Side-chain replacements in an antibody Fv against a nucleotidyltransferase domain protein

The target was a nucleotidyltransferase domain-containing protein from Nitrospirales. Its site comprised the N-terminus, a helix bearing acidic and small nonpolar side chains, a short helix and loop nearby, and a strand near the C-terminus.

Target sequence: MSTVAEDVIAKVTDAIVKTSHPLKIILFGSAARGEAGASSDLDFLIISDCSFNASRSRRRELGNIHRSLSDIKIPIDVLLYSKQEFDEWKDSINHVIARANREGKVVYERS

Starting Fv: VH: EVQLQQSGPELEKPGASVKISCKASGYTSILYADNWVKQSNGKSLEWIGNINIGTGKTSYNQKFKGRATLTVDKSSSTAYMQLKSLTSEDSAVYYCARNLWIFGRLLYWGQGTTLTVSS VL: DIQMTQSPASLSASVGETVTITCRASKNIDKQLAWYQQKQGKSPQLLVYNANKLKEGVPSRFSGSGSGTQFSLKINSLQPEDFGSYYCQHTLNLPFTFGGGTKLEIK

Modelled complex:
């Protein structure tokens, strides 16, 4: 894994925690295997403790997260789900939540 | 880019204590852990322990438990290793090294601090 | 604790030669192994991670291989800047442990 990719994983994690105050963040894909190169996408799954509704929009929160990452040049894929959605899908065969839960590394968890 | 700058050489007597510092420049993160590594006789490497920068949690090699104490001062971005009850066997070069704690490979290394323990 | 056994302890070779350094783990560590290069008077620097992946900027004449308990670092066509010491380290769990090192000297 490139030095740049490891530093970016750290910066992205810190930015997400500051911006969203999530329950958990899971790094998945090649980055979780420690194999991300300079051209690799970095994949993060963010679990929120709140459900999304008219007063708390998923799209708006994702927008805030992406703005907090605007200085990062490596492609960052961020997926944002509620705890309820995570629990619903974490054991599925073909859902991205289940893939992240099986293959990912937990980089942050609220105590 | 993270750079680690260690404090200078130490000369101590048996039975004394020493405290070595490791100042990080550049970005810091809750994903970093700072490790301490002893190099004896210019060859063998031994992991002493580490400290999680975010939580302050420490882990120690059993060989050094009770004699080594690892701390971090977040405000100055400085990690410390204190080693007490020194003997001549503690004469070595000591490195700080930083990793993302989710992996284990030591990505950034300080320049080393030479400790000489002689009567 | 996982013990890492590295051989040879020292090795003399000429520029242009190919050398191989080996490392054995006392337990299955899958591919959780790193290699470090330490040039004379310098700190160790990460060279290989996950047994066979080169850190960015490391020349392709370096290659790592192995999994489980047996690992190798191969250096093709040695260059003057390759002389120094090499260490393996398991990255599976704490405590981290290192191999005894291999000093690679000019013949």

All structures and effects on binding were computed, not measured. Numbering is sequential along each chain; binder residues are marked VH or VL, and unmarked residues belong to the target. Each variant was made from the baseline, the best design so far, and compared with it.

1. Replacing W with V at position 101 and R with Q at position 105, both in VH, gave a large predicted loss. VH W101 had rested on V107, while VH R105 had formed a salt bridge with E6 and a hydrogen bond to the G34 backbone. The variant could not be placed reliably, so its contacts were unknown.

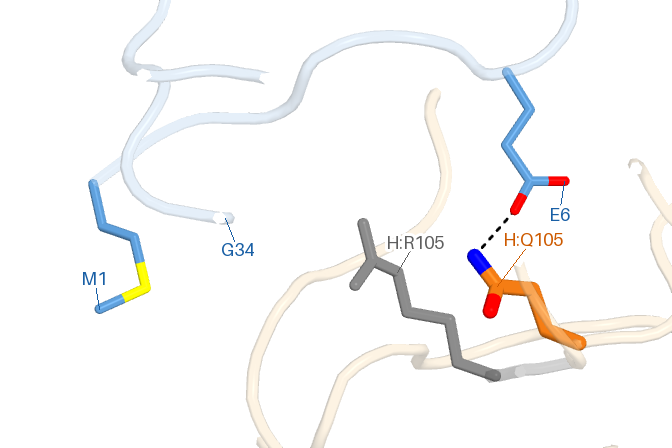
VH R to Q at position 105, with the old side chain gray, the new one orange and target M1, E6 and G34 blue. These views use one predicted model apiece and draw its polar contacts as dashes; the description keeps to bonds found in a majority of the models.

2. VH F to K at position 103, with VL E to Y at position 56, was predicted to be severely damaging. VH F103 had lain against M1, G34 and K105, and VL E56 against S2. No dependable binding mode emerged. A lysine near target K105 may have been repelled, but neither replacement was tested alone.

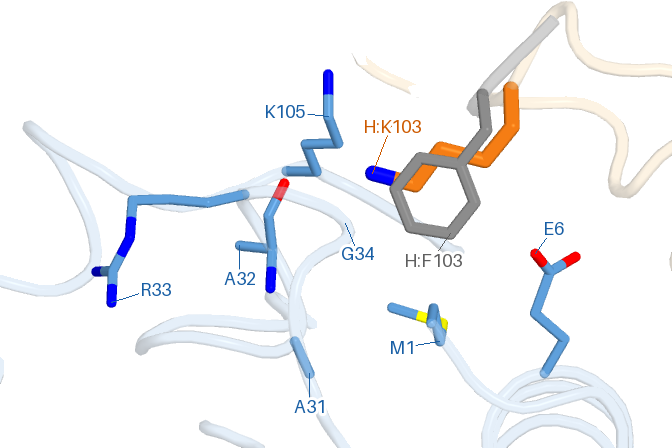
VH F to K at position 103, laid onto the baseline pose near target M1, G34 and K105.

3. With VH Y to L at position 27 and VH F to P at position 103, predicted affinity decreased sharply. The leucine only grazed A10 and D14, lacking the tyrosine's hydrogen bond to D14, and the proline kept no stable contact. The Fv shifted, and VH S29 and VH I30 also lost their bonds to D14.

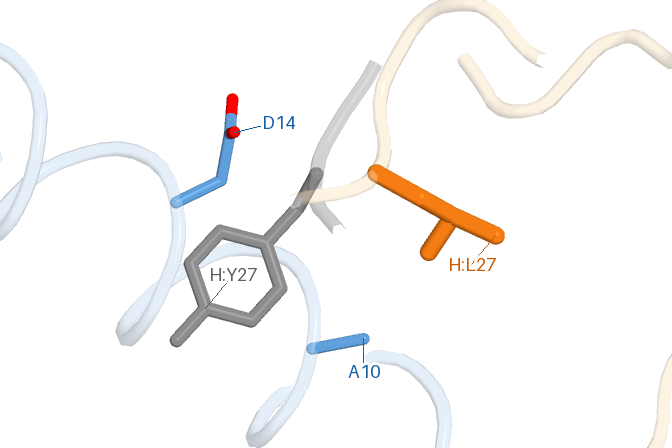
VH Y to L at position 27 near target A10 and D14, with the old binder laid onto the new pose.

4. VH Y to F at position 32 and VH R to T at position 105 were predicted to be tolerated, leaving the baseline in place. Their bonds to D7, E6 and G34 disappeared, while VH L100 gained packing on A10 and VH F103 on E6 and I9, perhaps in compensation. Losing the E6 salt bridge therefore seemed insufficient to explain variant 1.

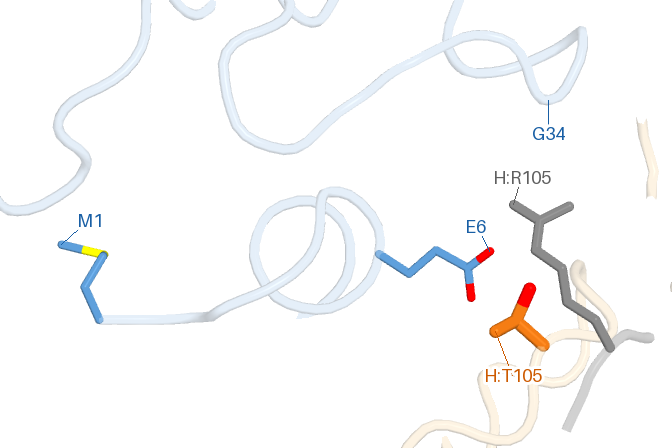
VH R to T at position 105, beside target M1, E6 and G34.

5. Pairing VH Y to R at position 108 with VL N to D at position 50 brought a predicted loss. The arginine traded T3 packing and a hydrogen bond to D7 for a salt bridge with D7. The aspartate bonded to the backbone of M1 instead of R33, and both VH F103 and VH R105 lost contacts with G34.

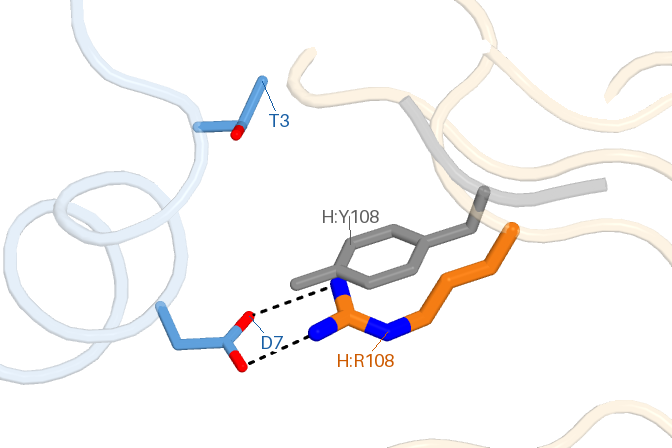
VH Y to R at position 108, beside target T3 and D7.

6. VH W to E at position 101, with VL K to A at position 55, decreased predicted affinity. Neither new residue held a contact, whereas the tryptophan had covered V107 and the lysine had brushed T3. VH I102 also left V107, suggesting that a carboxylate was poorly suited to this nonpolar patch.

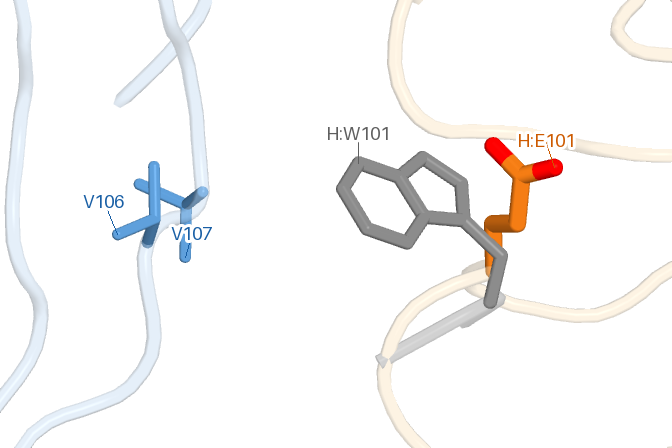
VH W to E at position 101, near target V106 and V107.

7. In VH, I to V at position 30 and L to F at position 31 produced a large predicted loss. The valine barely reached D14, to which the isoleucine's backbone had bonded. The leucine had nestled among I9, A10, T13 and V107, but the phenylalanine lay against T13, D14 and target Y108, possibly because its ring did not fit the original space.

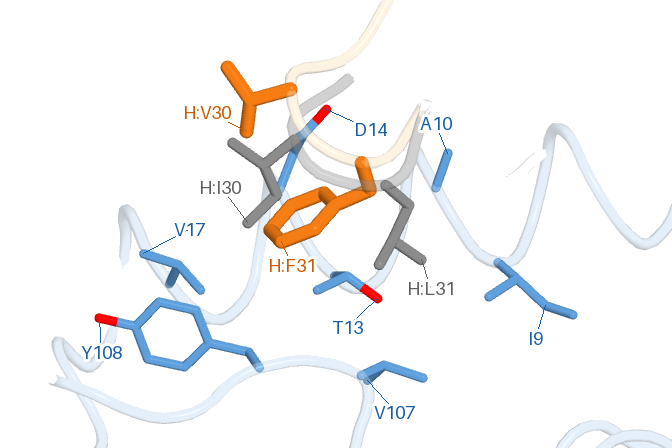
VH I to V at position 30 and L to F at position 31, among target I9, T13, D14 and V107.

8. Pairing VH Y to R at position 108 with VL K to R at position 55 brought a predicted gain and set a new baseline. VH R108 again formed a salt bridge with D7. VL R55 only skimmed T3, as the lysine had, while VL N50 gained a hydrogen bond to E35. The contrast with variant 5 suggested that VL D50 had hurt, that VL R55 helped, or both.

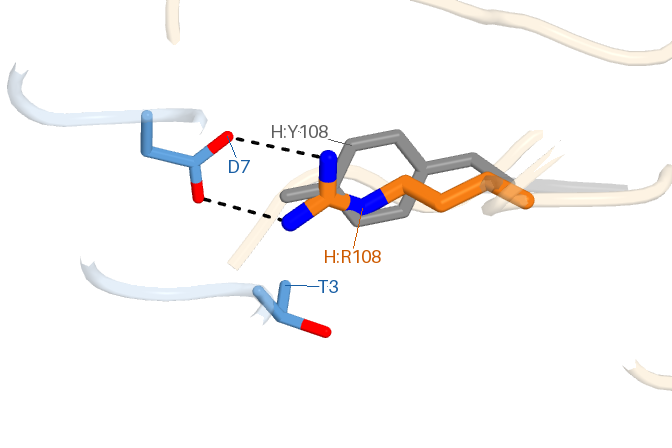
VH Y to R at position 108, with target T3 and D7.

9. VH I to W at position 30 and VH L to E at position 107 were predicted to be highly damaging. The isoleucine had contacted T13, D14 and target Y108, and the leucine T3 and E6. No reliable complex was obtained. Crowding by the indole and repulsion between the glutamate and E6 were both plausible causes.

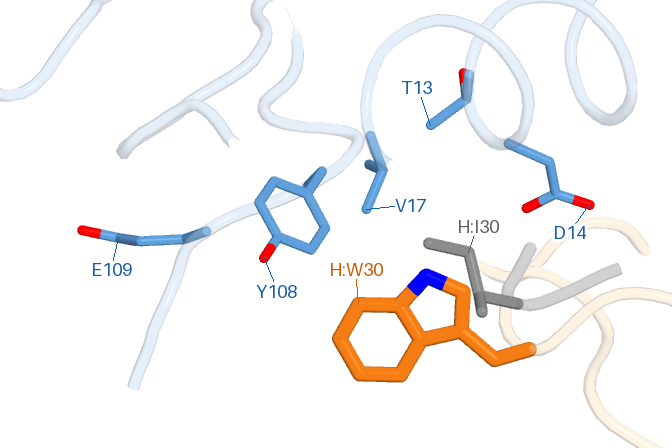
VH I to W at position 30, near target T13, D14 and Y108.

10. VH F to Y at position 103, with VL Y to H at position 49, left predicted affinity about level and was not retained. The new tyrosine added a hydrogen bond to the A31 backbone, and the histidine preserved the contacts with M1. VL N50, however, lost its bond to E35, which may have offset any benefit.

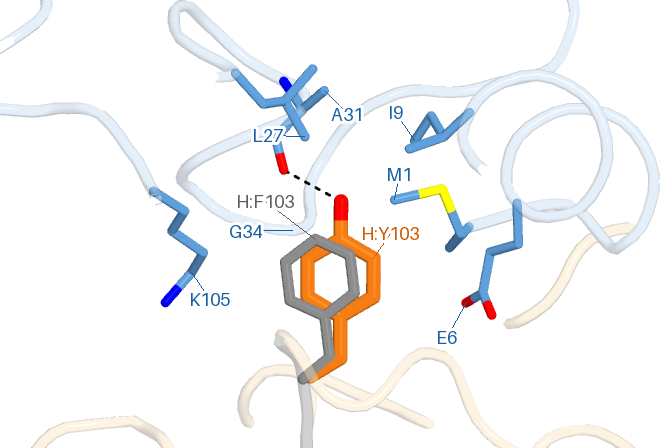
VH F to Y at position 103, among target E6, A31, G34 and K105.

11. The single replacement of VL Y with V at position 49 was predicted to be advantageous and entered the baseline. Valine gave up the hydrogen bond to the M1 backbone but still packed against that residue. VH L107 and VL L46 now met M1 too, while VH F103 exchanged M1 for E6. The smaller side chain may have allowed a better nonpolar fit around the methionine.

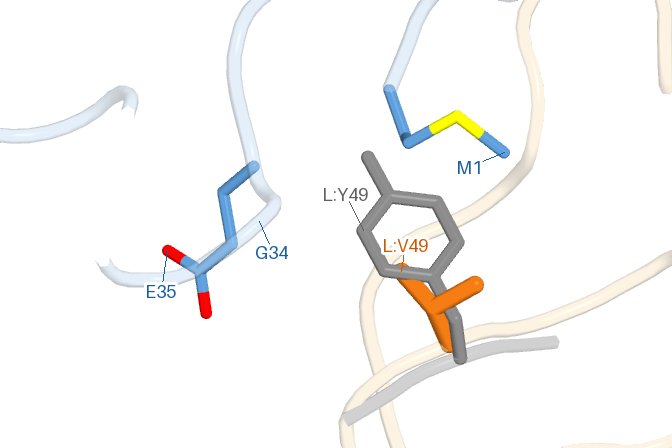
VL Y to V at position 49, near target M1, G34 and E35.

12. VH Y to W at position 27 and VL R to F at position 55 were predicted to be tolerated but were not adopted. The tryptophan lay on D7, A10 and K11 without the tyrosine's bond to D14. The phenylalanine extended the arginine's M1 contact to S2 and T3, but VH L107 and VL L46 withdrew from M1.

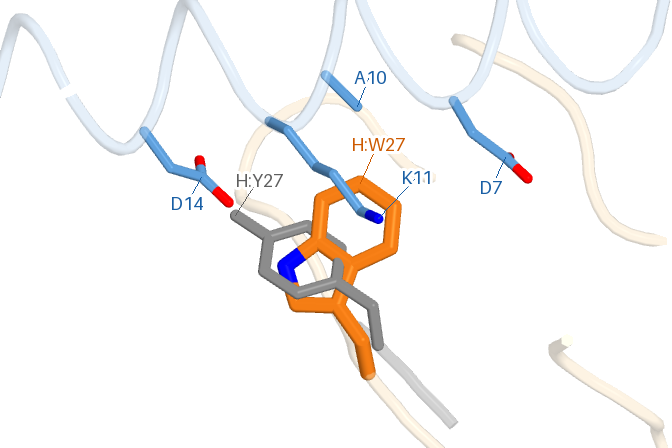
VH Y to W at position 27, along target D7, A10, K11 and D14.

13. With VH S to D at position 29 and VH I to L at position 102, predicted affinity decreased steeply. The serine had bonded to D14 and the A10 backbone; the isoleucine had touched V107 and bonded through its backbone to K105. The new pose was uncertain. An aspartate beside D14 probably met repulsion, although the leucine's different branching could also have mattered.

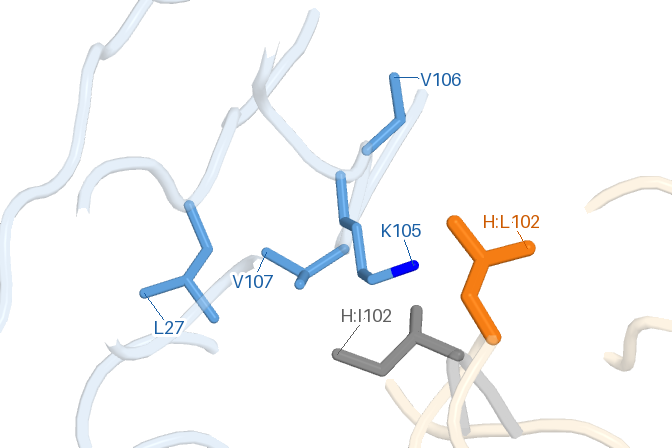
VH I to L at position 102, near target L27, K105 and V107.

14. VH R to Y at position 108, combined with VL R to Q at position 55, gave a predicted loss. The restored tyrosine regained T3 packing but offered D7 a hydrogen bond in place of a salt bridge. The glutamine bonded to T3 rather than resting on M1. Like variant 8, this favored the arginine pair without separating their contributions.

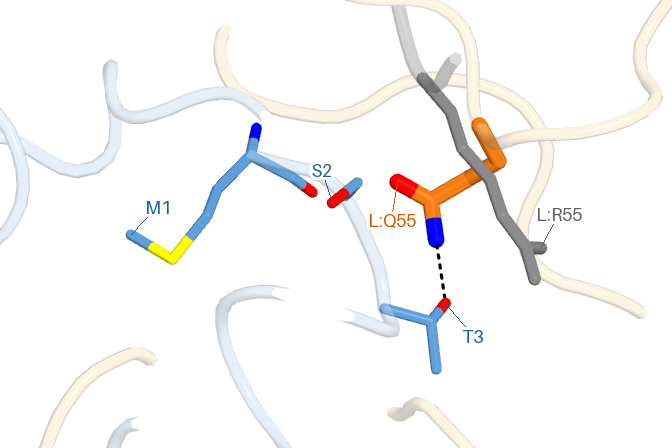
VL R to Q at position 55, beside target M1, S2 and T3.

15. VH I to Y at position 30 and VL E to D at position 56 were predicted to be damaging. The aspartate kept most of the glutamate's contacts, including bonds to M1 and A38. The tyrosine lost the backbone bond to D14 and the packing on target Y108, and VH S29 parted from A10, making the VH replacement the likelier cause.

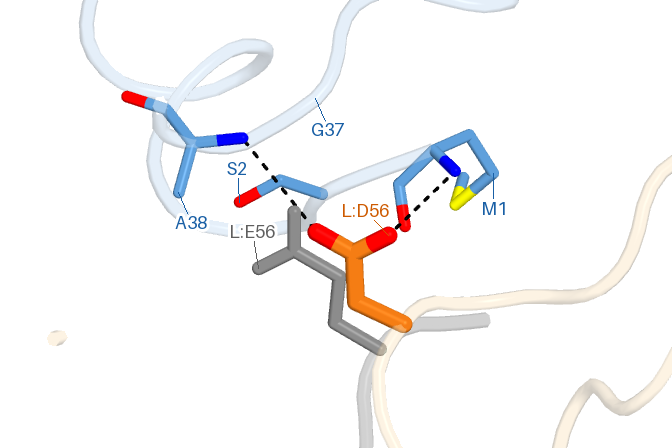
VL E to D at position 56, near target M1, S2, G37 and A38.

16. With VH Y to D at position 27 and VH L to Y at position 107, predicted affinity increased, and both joined the baseline. The aspartate gave up the contacts with K11 and D14. Where the leucine had touched M1, T3 and E6, the new tyrosine spanned V4, E6 and D7 and hydrogen-bonded to D7. VL R55 also gained a salt bridge with E6. These additions apparently outweighed the lost contacts, which included VL packing on M1.

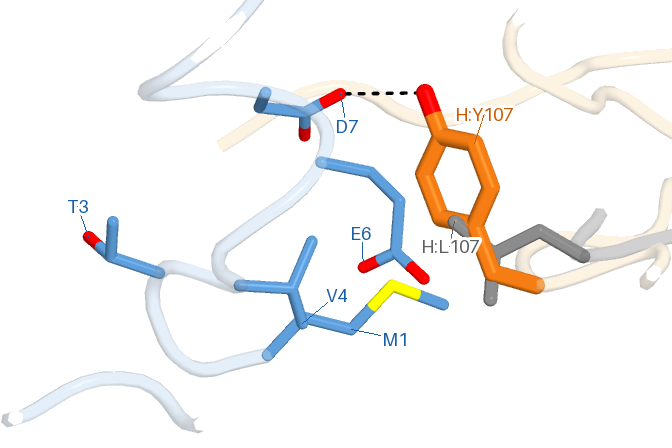
VH L to Y at position 107, along target T3, V4, E6 and D7.

17. VH S to R at position 29 was predicted to be tolerated, and the baseline stood. The arginine lay along A10, K11 and D14, exchanging the serine's hydrogen bonds for a salt bridge with D14. Pairing another charge with the acidic helix thus brought no automatic benefit.

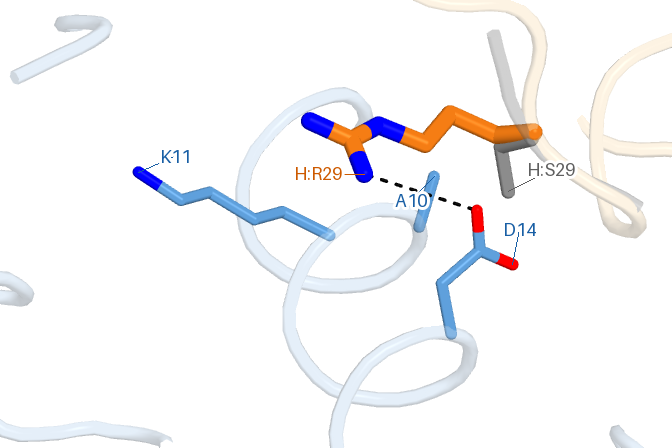
VH S to R at position 29, beside target A10, K11 and D14.

18. VH Y to N at position 107 and VL R to H at position 55 led to a predicted loss. The asparagine bonded to E6 but lacked the ring's packing and its bond to D7. The histidine bonded to T3, forfeiting the E6 salt bridge. Either change could have loosened the modelled hold on the helix.

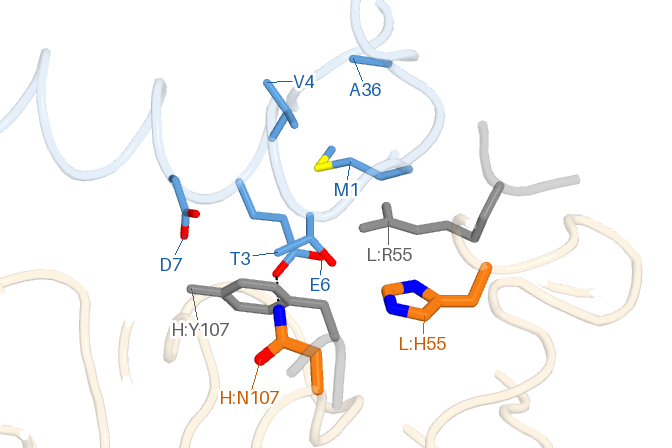
VH Y to N at position 107 and VL R to H at position 55, near target T3, V4, E6 and D7.

Variant 16 was the best design overall, with a large predicted gain over the start and a confidently modelled interface. It carried VH D27, VH Y107, VH R108, VL V49 and VL R55.

Final Fv: VH: EVQLQQSGPELEKPGASVKISCKASGDTSILYADNWVKQSNGKSLEWIGNINIGTGKTSYNQKFKGRATLTVDKSSSTAYMQLKSLTSEDSAVYYCARNLWIFGRLYRWGQGTTLTVSS VL: DIQMTQSPASLSASVGETVTITCRASKNIDKQLAWYQQKQGKSPQLLVVNANKLREGVPSRFSGSGSGTQFSLKINSLQPEDFGSYYCQHTLNLPFTFGGGTKLEIK

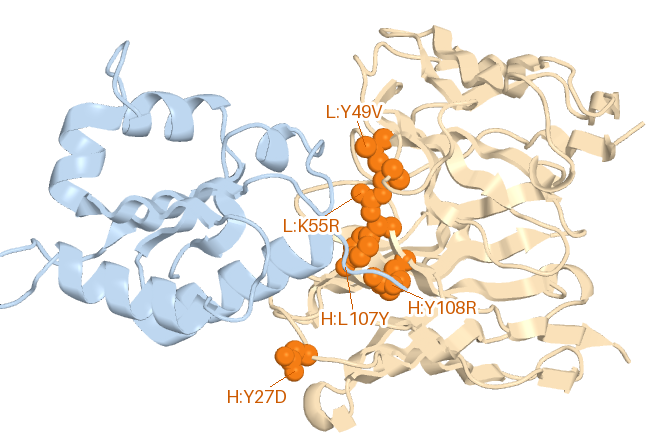
The final complex, with the target pale blue, the binder pale orange and side chains that differ from the start as orange spheres.

The predictions favored a binder that met the helix's acids with cations and hydrogen-bond donors: VH R108 and the aromatic VH Y107 at D7, VL R55 at E6, and VH S29 and the VH I30 backbone at D14. They also favored nonpolar cover for I9, A10 and V107, supplied by VH L31, VH L100, VH W101 and VH I102, an aromatic ring at VH position 103, and valine over tyrosine at VL position 49. The hydrogen bonds of VH Y27 and VH Y32 and the salt bridge of VH R105 appeared dispensable when other contacts formed.

The changes to avoid, mostly inferred from paired replacements, were acids at VH positions 29, 101 and 107 or VL position 50, aromatic bulk at VH positions 30 and 31, and removal of the ring at VH positions 101 and 103.